Designing a minibinder against a Roseobacteraceae DUF3293 protein

This site on a DUF3293 domain-containing protein from Roseobacteraceae combines strands with loops rich in glycine and proline. A binder must cover small nonpolar groups while accommodating exposed backbone and nearby charges. All structures and binding effects described here are computed, and none has been measured.

Target sequence: MDPSDVSSEKVAAYEATHYQVGSGTDAFVMRVGKFSANLNALFERNEKDCAIFITAFNPLGETQGIEANEEAQSRLYEQLCAITEVVIEGVGADPTGAWPPEASYLALGVDQKMAEHLGRSFRQDVVLWAGADAVPRLLFLR

Starting 72-residue binder: MREMTPEDQRKELRYIEQLFEIFRKTGSVEKVKEALERYKKEDPEVMAFLNEEPMKEMLEDMAEVEEERKRQ

The predicted pose of the binder on its target:
């Protein structure tokens, strides 16, 4: 990981970030480093043991136009659906305001190596990943 | 309450995105709360689906950020 890509302000923003999964009464929020009972329940219901939370918005941490972001999100969705049947819309959003909110996906059954591949393919500095312990953590890709 | 459609899901997530963006631009929890009440009046069918716990978490964290900024 290149230290110039992850400042202490960026790390604090990621740790404060709400990784909201789904909508309606089943919606829940994941936090970096914190056990998610809701994610664990989702793993049990779907017989999965890992998940990625990822956006294709703003590659390299650089703001781009909405059309480019939406096109990238469509490509991401297609790739996730080719890997797994459990893909849920979400939002990654930073209450500190350091980052704009980003439409995202939670995808179950994406192991850590594939998660790193996807993050690099979509030029993201970081993705969120959880293994069987349902404790999300940052995978720094750059 | 009617069953939530995929379109309802997308709208709800967009409202949540907009609330975070309002805080990002204004630094004001009060502006976020005003927008939330406006969305409830404008789109009561979608907003009736909101889960109160994530929403409460959002507002509490924003309030903490606002208070920290006053000390700085």
């Amino acid at each position: 990981m290149d230290p110039s890509d992850v400042s202490s302000e960026k790390v604090a923003a990621y740790e404060a970030t709400h990784y909201q999964v789904g909508s309606g009464t089943d919606a829940f929020v994941m936090r970096v480093g914190k056990f998610s009972a809701n994610l664990n329940a989702l793993f049990e219901r779907n017989e999965k043991d890992c998940a990625i939370f990822i956006t294709a918005f703003n590659p390299l941490g650089e703001t781009q136009g909405i059309e480019a972001n939406e096109e990238a999100q469509s490509r991401l969705y297609e790739q996730l659906c080719a890997i797994t049947e459990v893909v849920i819309e979400g939002v990654g959003a930073d209450p500190t305001g350091a980052w704009p909110p980003e439409a995202s996906y939670l995808a179950l059954g994406v192991d850590q190596k594939m998660a790193e591949h996807l993050g690099r393919s979509f030029r993201q500095d970081v993705v969120l990943w959880a293994g069987a312990d349902a404790v999300p953590r940052l995978l720094f890709l750059r | 309450m009617r069953e939530m459609t995929p379109e309802d899901q997308r709208k709800e997530l967009r409202y949540i995105e907009q609330l975070f963006e309002i805080f990002r631009k204004t630094g004001s929890v009060e502006k976020v709360k005003e927008a939330l009440e406006r969305y409830k009046k404008e789109d009561p069918e979608v907003m009736a689906f909101l889960n109160e716990e994530p929403m409460k978490e959002m507002l509490e964290d924003m309030a903490e950020v606002e208070e920290e900024r006053k000390r700085q």

The binder's helix 1 lies across target V91, A93 and P101, while helix 4 meets target H18, V29 and R31. All mutations are in the binder, and each mutant is built from and compared with the best design so far.

1. L13M/R14H/M58L. Binder L13 rests on target E89, G90 and V91, M58 grazes target H18, and R14 has no lasting contact. The mutant ranks far lower. It cannot be placed reliably on the target, so contacts cannot explain the loss.

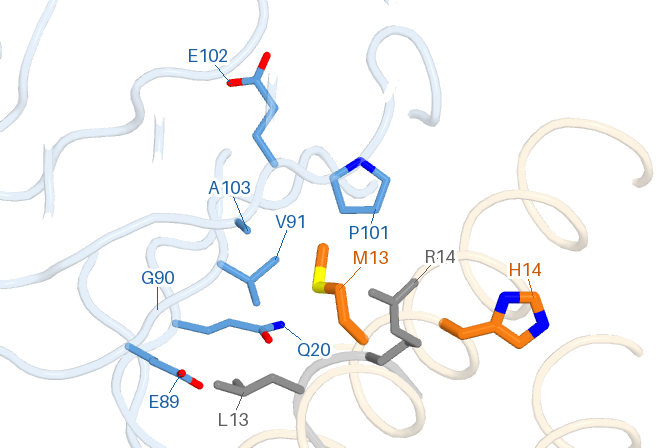
L13M/R14H near target E89, G90 and V91, with old side chains gray, new ones orange and target residues blue. In every panel, a dashed line is a polar contact in that particular model; the discussion ignores those that don't recur across predictions.

2. E17I/P54I. Binder E17 lies against target V91 and P101, and P54 against target A27 and V29. This mutant is predicted to bind more tightly, and both mutations carry forward. Keeping those partners, I17 adds target A103, and I54 adds target Q20 and F28. Binder E57 also settles against target H18. Isoleucine probably covers these largely nonpolar patches better, though neither mutation is tested alone.

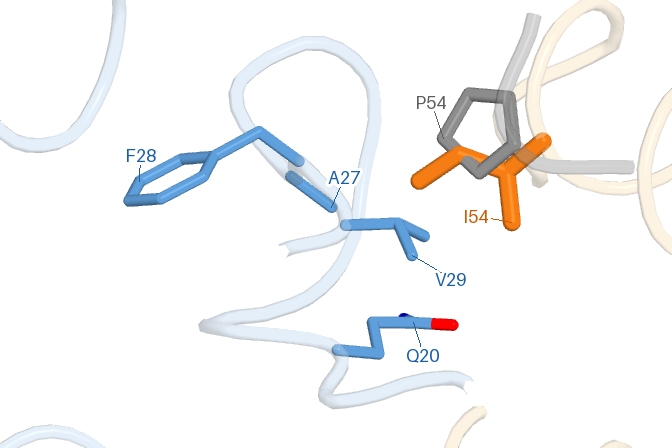
P54I beside target Q20, A27, F28 and V29.

3. Q9K/E21L/R24H. Binder Q9 brushes target S23 and E89, and E21 contacts target P101. Binder R24 lies along target G97, W99 and P100, hydrogen-bonding to the G97 backbone. A much weaker binder is expected. L21 still meets target P101, and H24 keeps the hydrogen bond but loses its packing against G97. Histidine may follow this loop less well than the long, flexible arginine.

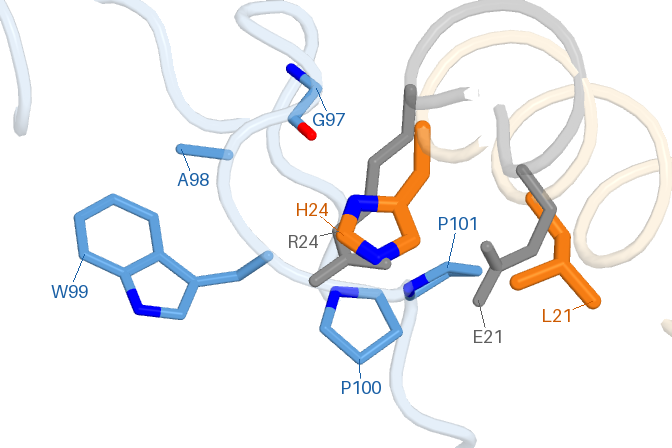
E21L/R24H beside target G97, W99, P100 and P101.

4. M4Q/Q9K/R24H. Binder M4 covers target S23 and G24, Q9 skims target S23 and E89, and R24 lines the target's G97 loop. The ranking falls sharply. Q4 retains only glancing contact, and H24 again loses packing against target G97. The K9 backbone gains a hydrogen bond to target S23, apparently too little to compensate.

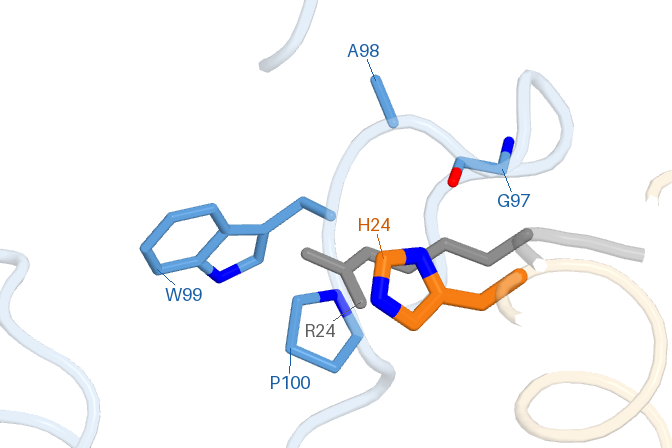
R24H with target G97, A98, W99 and P100.

5. E12I/L13V/E57S. Binder E12 contacts target S23 and hydrogen-bonds to the G24 backbone, while L13 touches target S23, E89 and V91. Binder E57 meets target H18 and forms a salt bridge with R31. Predicted binding is far weaker. I12 and S57 scarcely reach the target, and V13 touches only target V91 and A103. Losing both a hydrogen bond and a charge pair plausibly contributes.

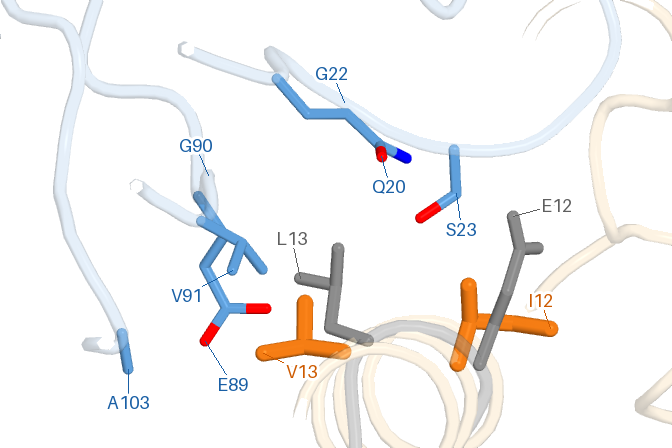
E12I/L13V near target S23, E89, V91 and A103.

6. E21A/I54V/D61Y. Binder E21 touches target P101, and I54 spans target Q20 and A27 through V29. Binder D61 hydrogen-bonds to target H18, pairs with R31 and touches P95. This mutant ranks much lower. A21 nearly loses contact, V54 gives up target Q20 and F28, and Y61 leans on target R31 and P95 without either polar interaction. Both reduced coverage and the missing carboxylate may matter.

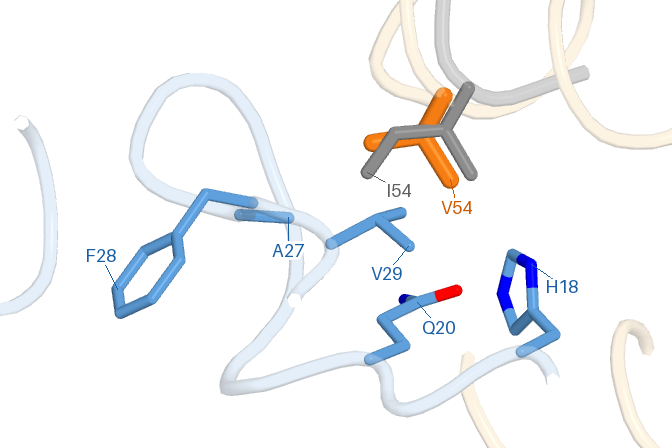
I54V with target Q20, A27, F28 and V29.

7. E12D/I17V/R69P. Binder E12 and R69 hydrogen-bond to the backbones of target G24 and T96 respectively, and I17 covers target V91, P101 and A103. The mutant is expected to be a weaker binder. Both hydrogen bonds disappear, and V17 misses target A103. The shorter side chains probably lack reach, and proline may also disturb helix 4.

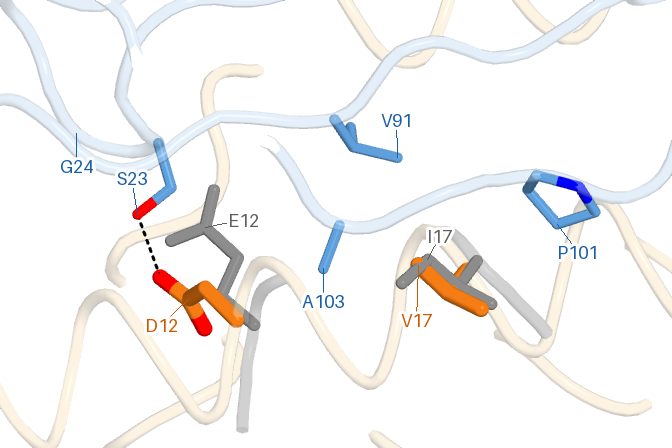
E12D/I17V near target S23, G24, V91, P101 and A103.

8. R10N/I17T/F20L. Binder R10 grazes target E89, I17 covers the target's V91 patch, and F20 sits among target H18, A93, D94, P95 and P101. The result ranks far lower. N10 remains peripheral, T17 keeps only target P101, and L20 only target A93 and P101. Thinner nonpolar packing is the likely cause, despite new contacts from binder M58.

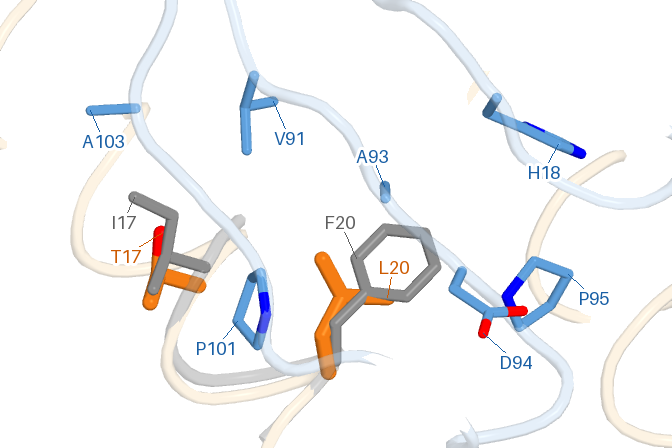
I17T/F20L among target H18, V91, A93, P95 and P101.

9. M58Y/D61E. Binder M58 lightly touches target H18, while D61 engages target H18, R31 and P95. Predicted binding is essentially unchanged, and neither mutation is kept. Y58 lies against target H18 and V29 and hydrogen-bonds to Q20, while E61 preserves aspartate's interactions. Binder F20, I54 and E57 each lose contact with target H18 or Q20, perhaps cancelling the gains.

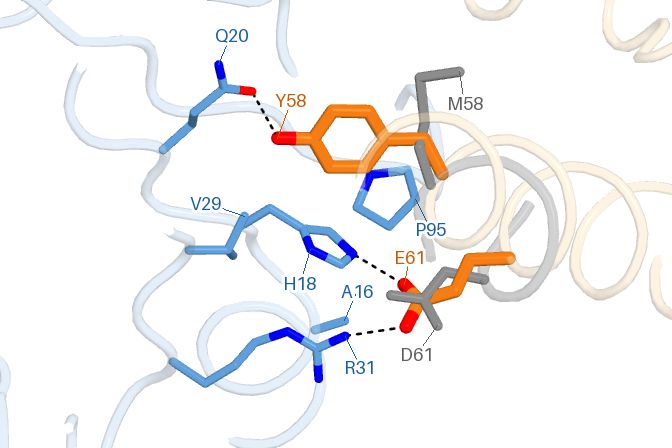
M58Y/D61E beside target H18, Q20, V29 and R31.

10. R24H/D61E. Binder R24 follows the target's G97 loop, and D61 links target H18 and R31. This pair is predicted to bind more weakly. E61 maintains both links, but H24 loses packing on target G97, and binder F20 leaves target H18. Histidine seems the likelier cause, although it is not isolated.

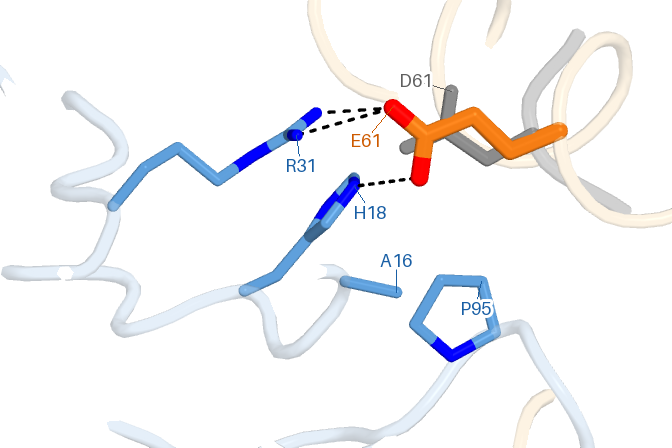
D61E with target A16, H18, R31 and P95.

11. M4Q/I16T/F49H. Binder M4 rests on target S23 and G24, I16 brushes target Q20, and F49 skims target G24 and T25. The mutant ranks higher and becomes the best design so far, with all three mutations retained. Q4 and T16 make only faint contact, while the H49 backbone hydrogen-bonds to the backbone of target T25. That bond may explain the gain, but any side-chain role in it is indirect, and no single mutation can be credited.

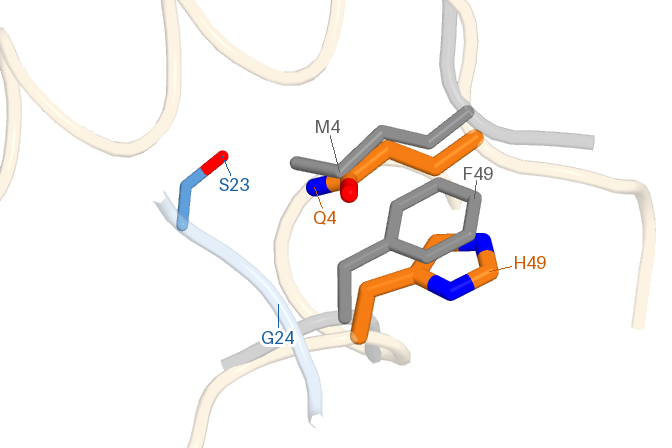
M4Q/F49H near target S23 and G24.

12. F20H/R24H. Binder F20 contacts target H18, A93, D94, P95 and P101, and R24 now rests on target G97 and P100. Binding is predicted to weaken greatly. H20 keeps only target A93 and P101, and binder H49 loses its backbone bond, although H24 bonds to target G97. A smaller, more polar ring probably fills phenylalanine's place poorly.

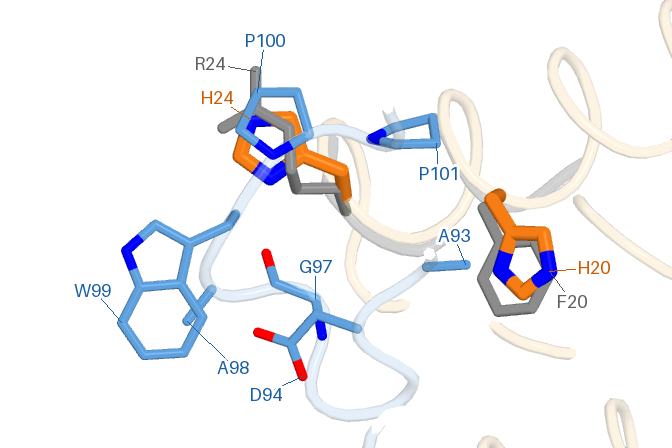
F20H/R24H beside target A93, G97, W99, P100 and P101.

13. F20H/R24H/M58Y. Binder F20 and R24 cover the target stretch from A93 to P101, and M58 grazes target H18. This combination ranks lower. H20 again reaches only target A93 and P101, while Y58 contacts target H18 and V29 and hydrogen-bonds to Q20. The drop is milder than in mutant 12, which differs only at position 58, suggesting that tyrosine partly compensates.

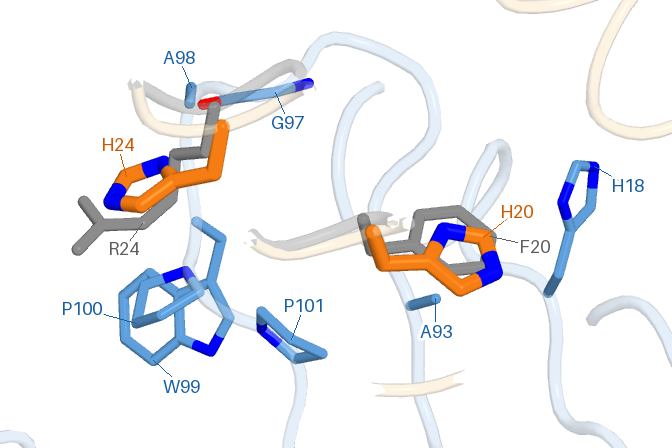
F20H/R24H with target H18, A93, G97 and P101.

14. Q9K/F20H. Binder Q9 brushes target S23, and F20 occupies the patch around target A93. A weaker binder is expected. K9 stays marginal, H20 loses target H18, D94 and P95, and binder H49 loses its backbone bond. With R24 intact, this further suggests that position 20 prefers phenylalanine.

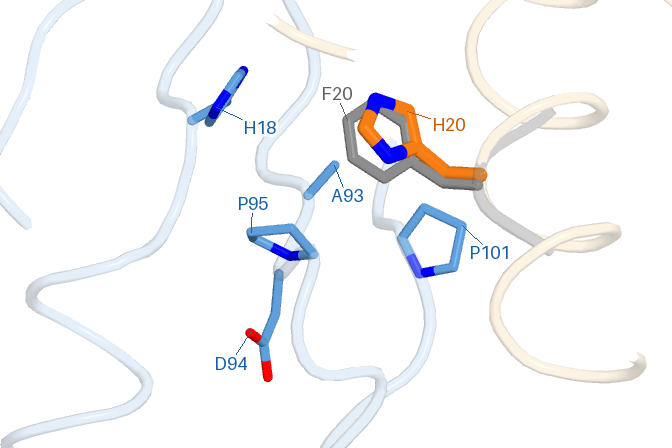
F20H among target H18, A93, D94, P95 and P101.

15. I17L/F20M/E57R. Binder I17 and F20 cover the patches around target V91 and A93, and E57 pairs with target R31. The mutant is predicted to bind far more weakly. L17 trades target V91 for E102, M20 loses target H18, and R57 puts a positive charge beside target R31. Repulsion probably compounds the altered packing.

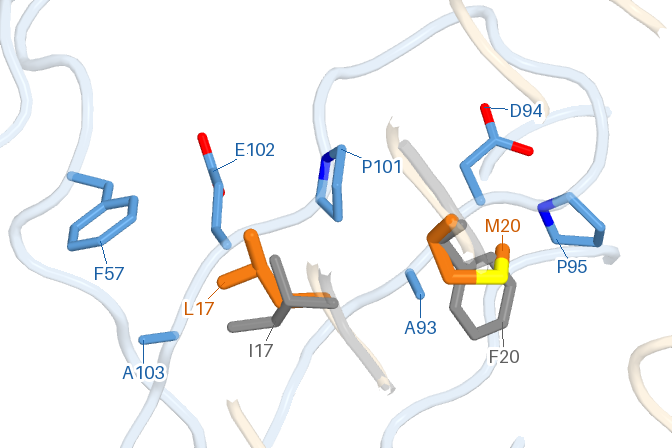
I17L/F20M near target A93, P95, P101, E102 and A103.

16. E21L/R24H. Binder E21 touches target P101, and R24 touches target G97 and P100. The pair ranks much lower. L21 keeps its partner, while H24 bonds to the target G97 backbone and lies against W99 and P100. Binder F20 loses target D94 and P95, hinting that the mutations unsettle neighboring packing.

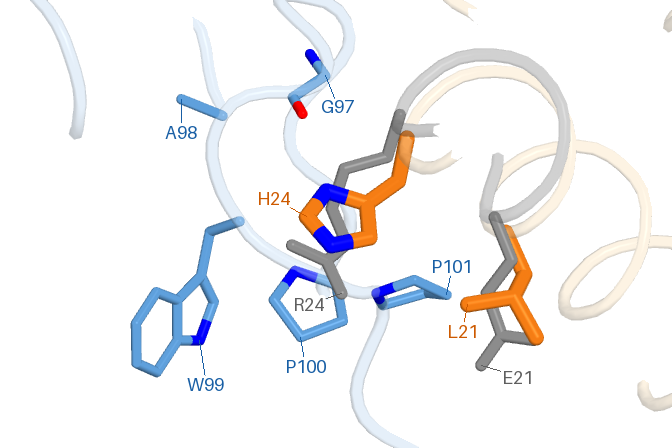
E21L/R24H along target G97 through P101.

17. F20L/N51A/E57A. Binder F20 fills the target's A93 patch, N51 hydrogen-bonds to the target A27 backbone, and E57 engages target H18 and R31. This mutant is expected to be a far weaker binder. L20 retains only target A93 and P101, and the alanines supply neither the hydrogen bond nor the salt bridge. All three losses may contribute.

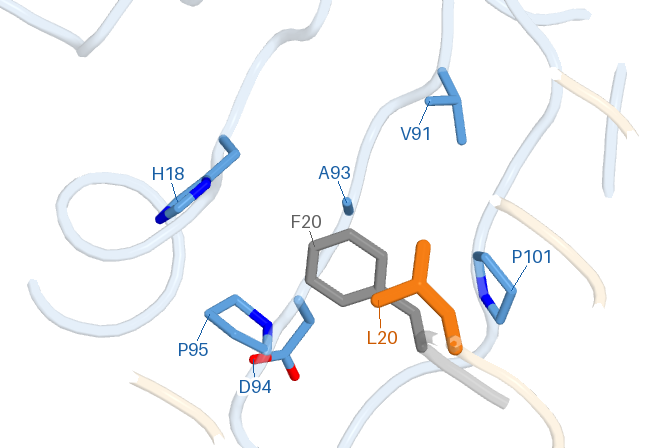
F20L with target H18, A93, D94, P95 and P101.

The best design overall is mutant 11, which carries M4Q/I16T/E17I/F49H/P54I. It ranks far higher than the starting design, and its interface is predicted with confidence.

Final sequence: MREQTPEDQRKELRYTIQLFEIFRKTGSVEKVKEALERYKKEDPEVMAHLNEEIMKEMLEDMAEVEEERKRQ

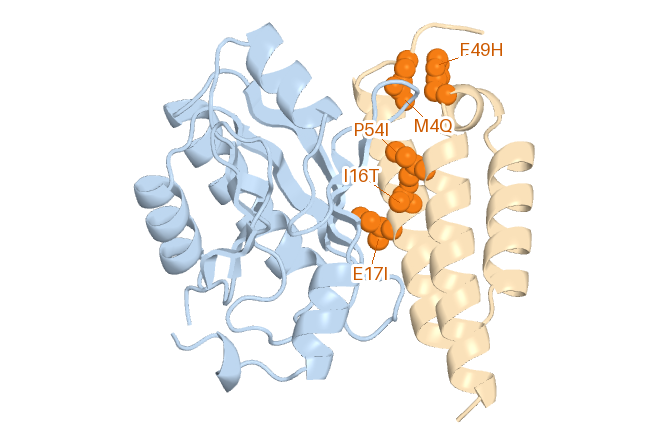
The final complex, with the target pale blue, the binder pale orange and side chains that differ from the start as orange spheres.

The predictions favor a nonpolar center: binder L13 and I17 over target V91, F20 among target H18, A93, P95 and P101, and I54 across target A27 through V29. They also favor acids at binder positions 57 and 61 facing target R31, and arginine at 24 along the target's G97 loop. Around the rim, binder E12, H49, N51 and R69 hydrogen-bond to the target backbone, while positions 4 and 16 accept polar residues. Because the mutations come in groups, these individual preferences remain inferences. The predictions disfavor smaller or more polar side chains in the center, histidine at 24, positive charge near target R31, and substitutions that remove the rim's hydrogen bonds.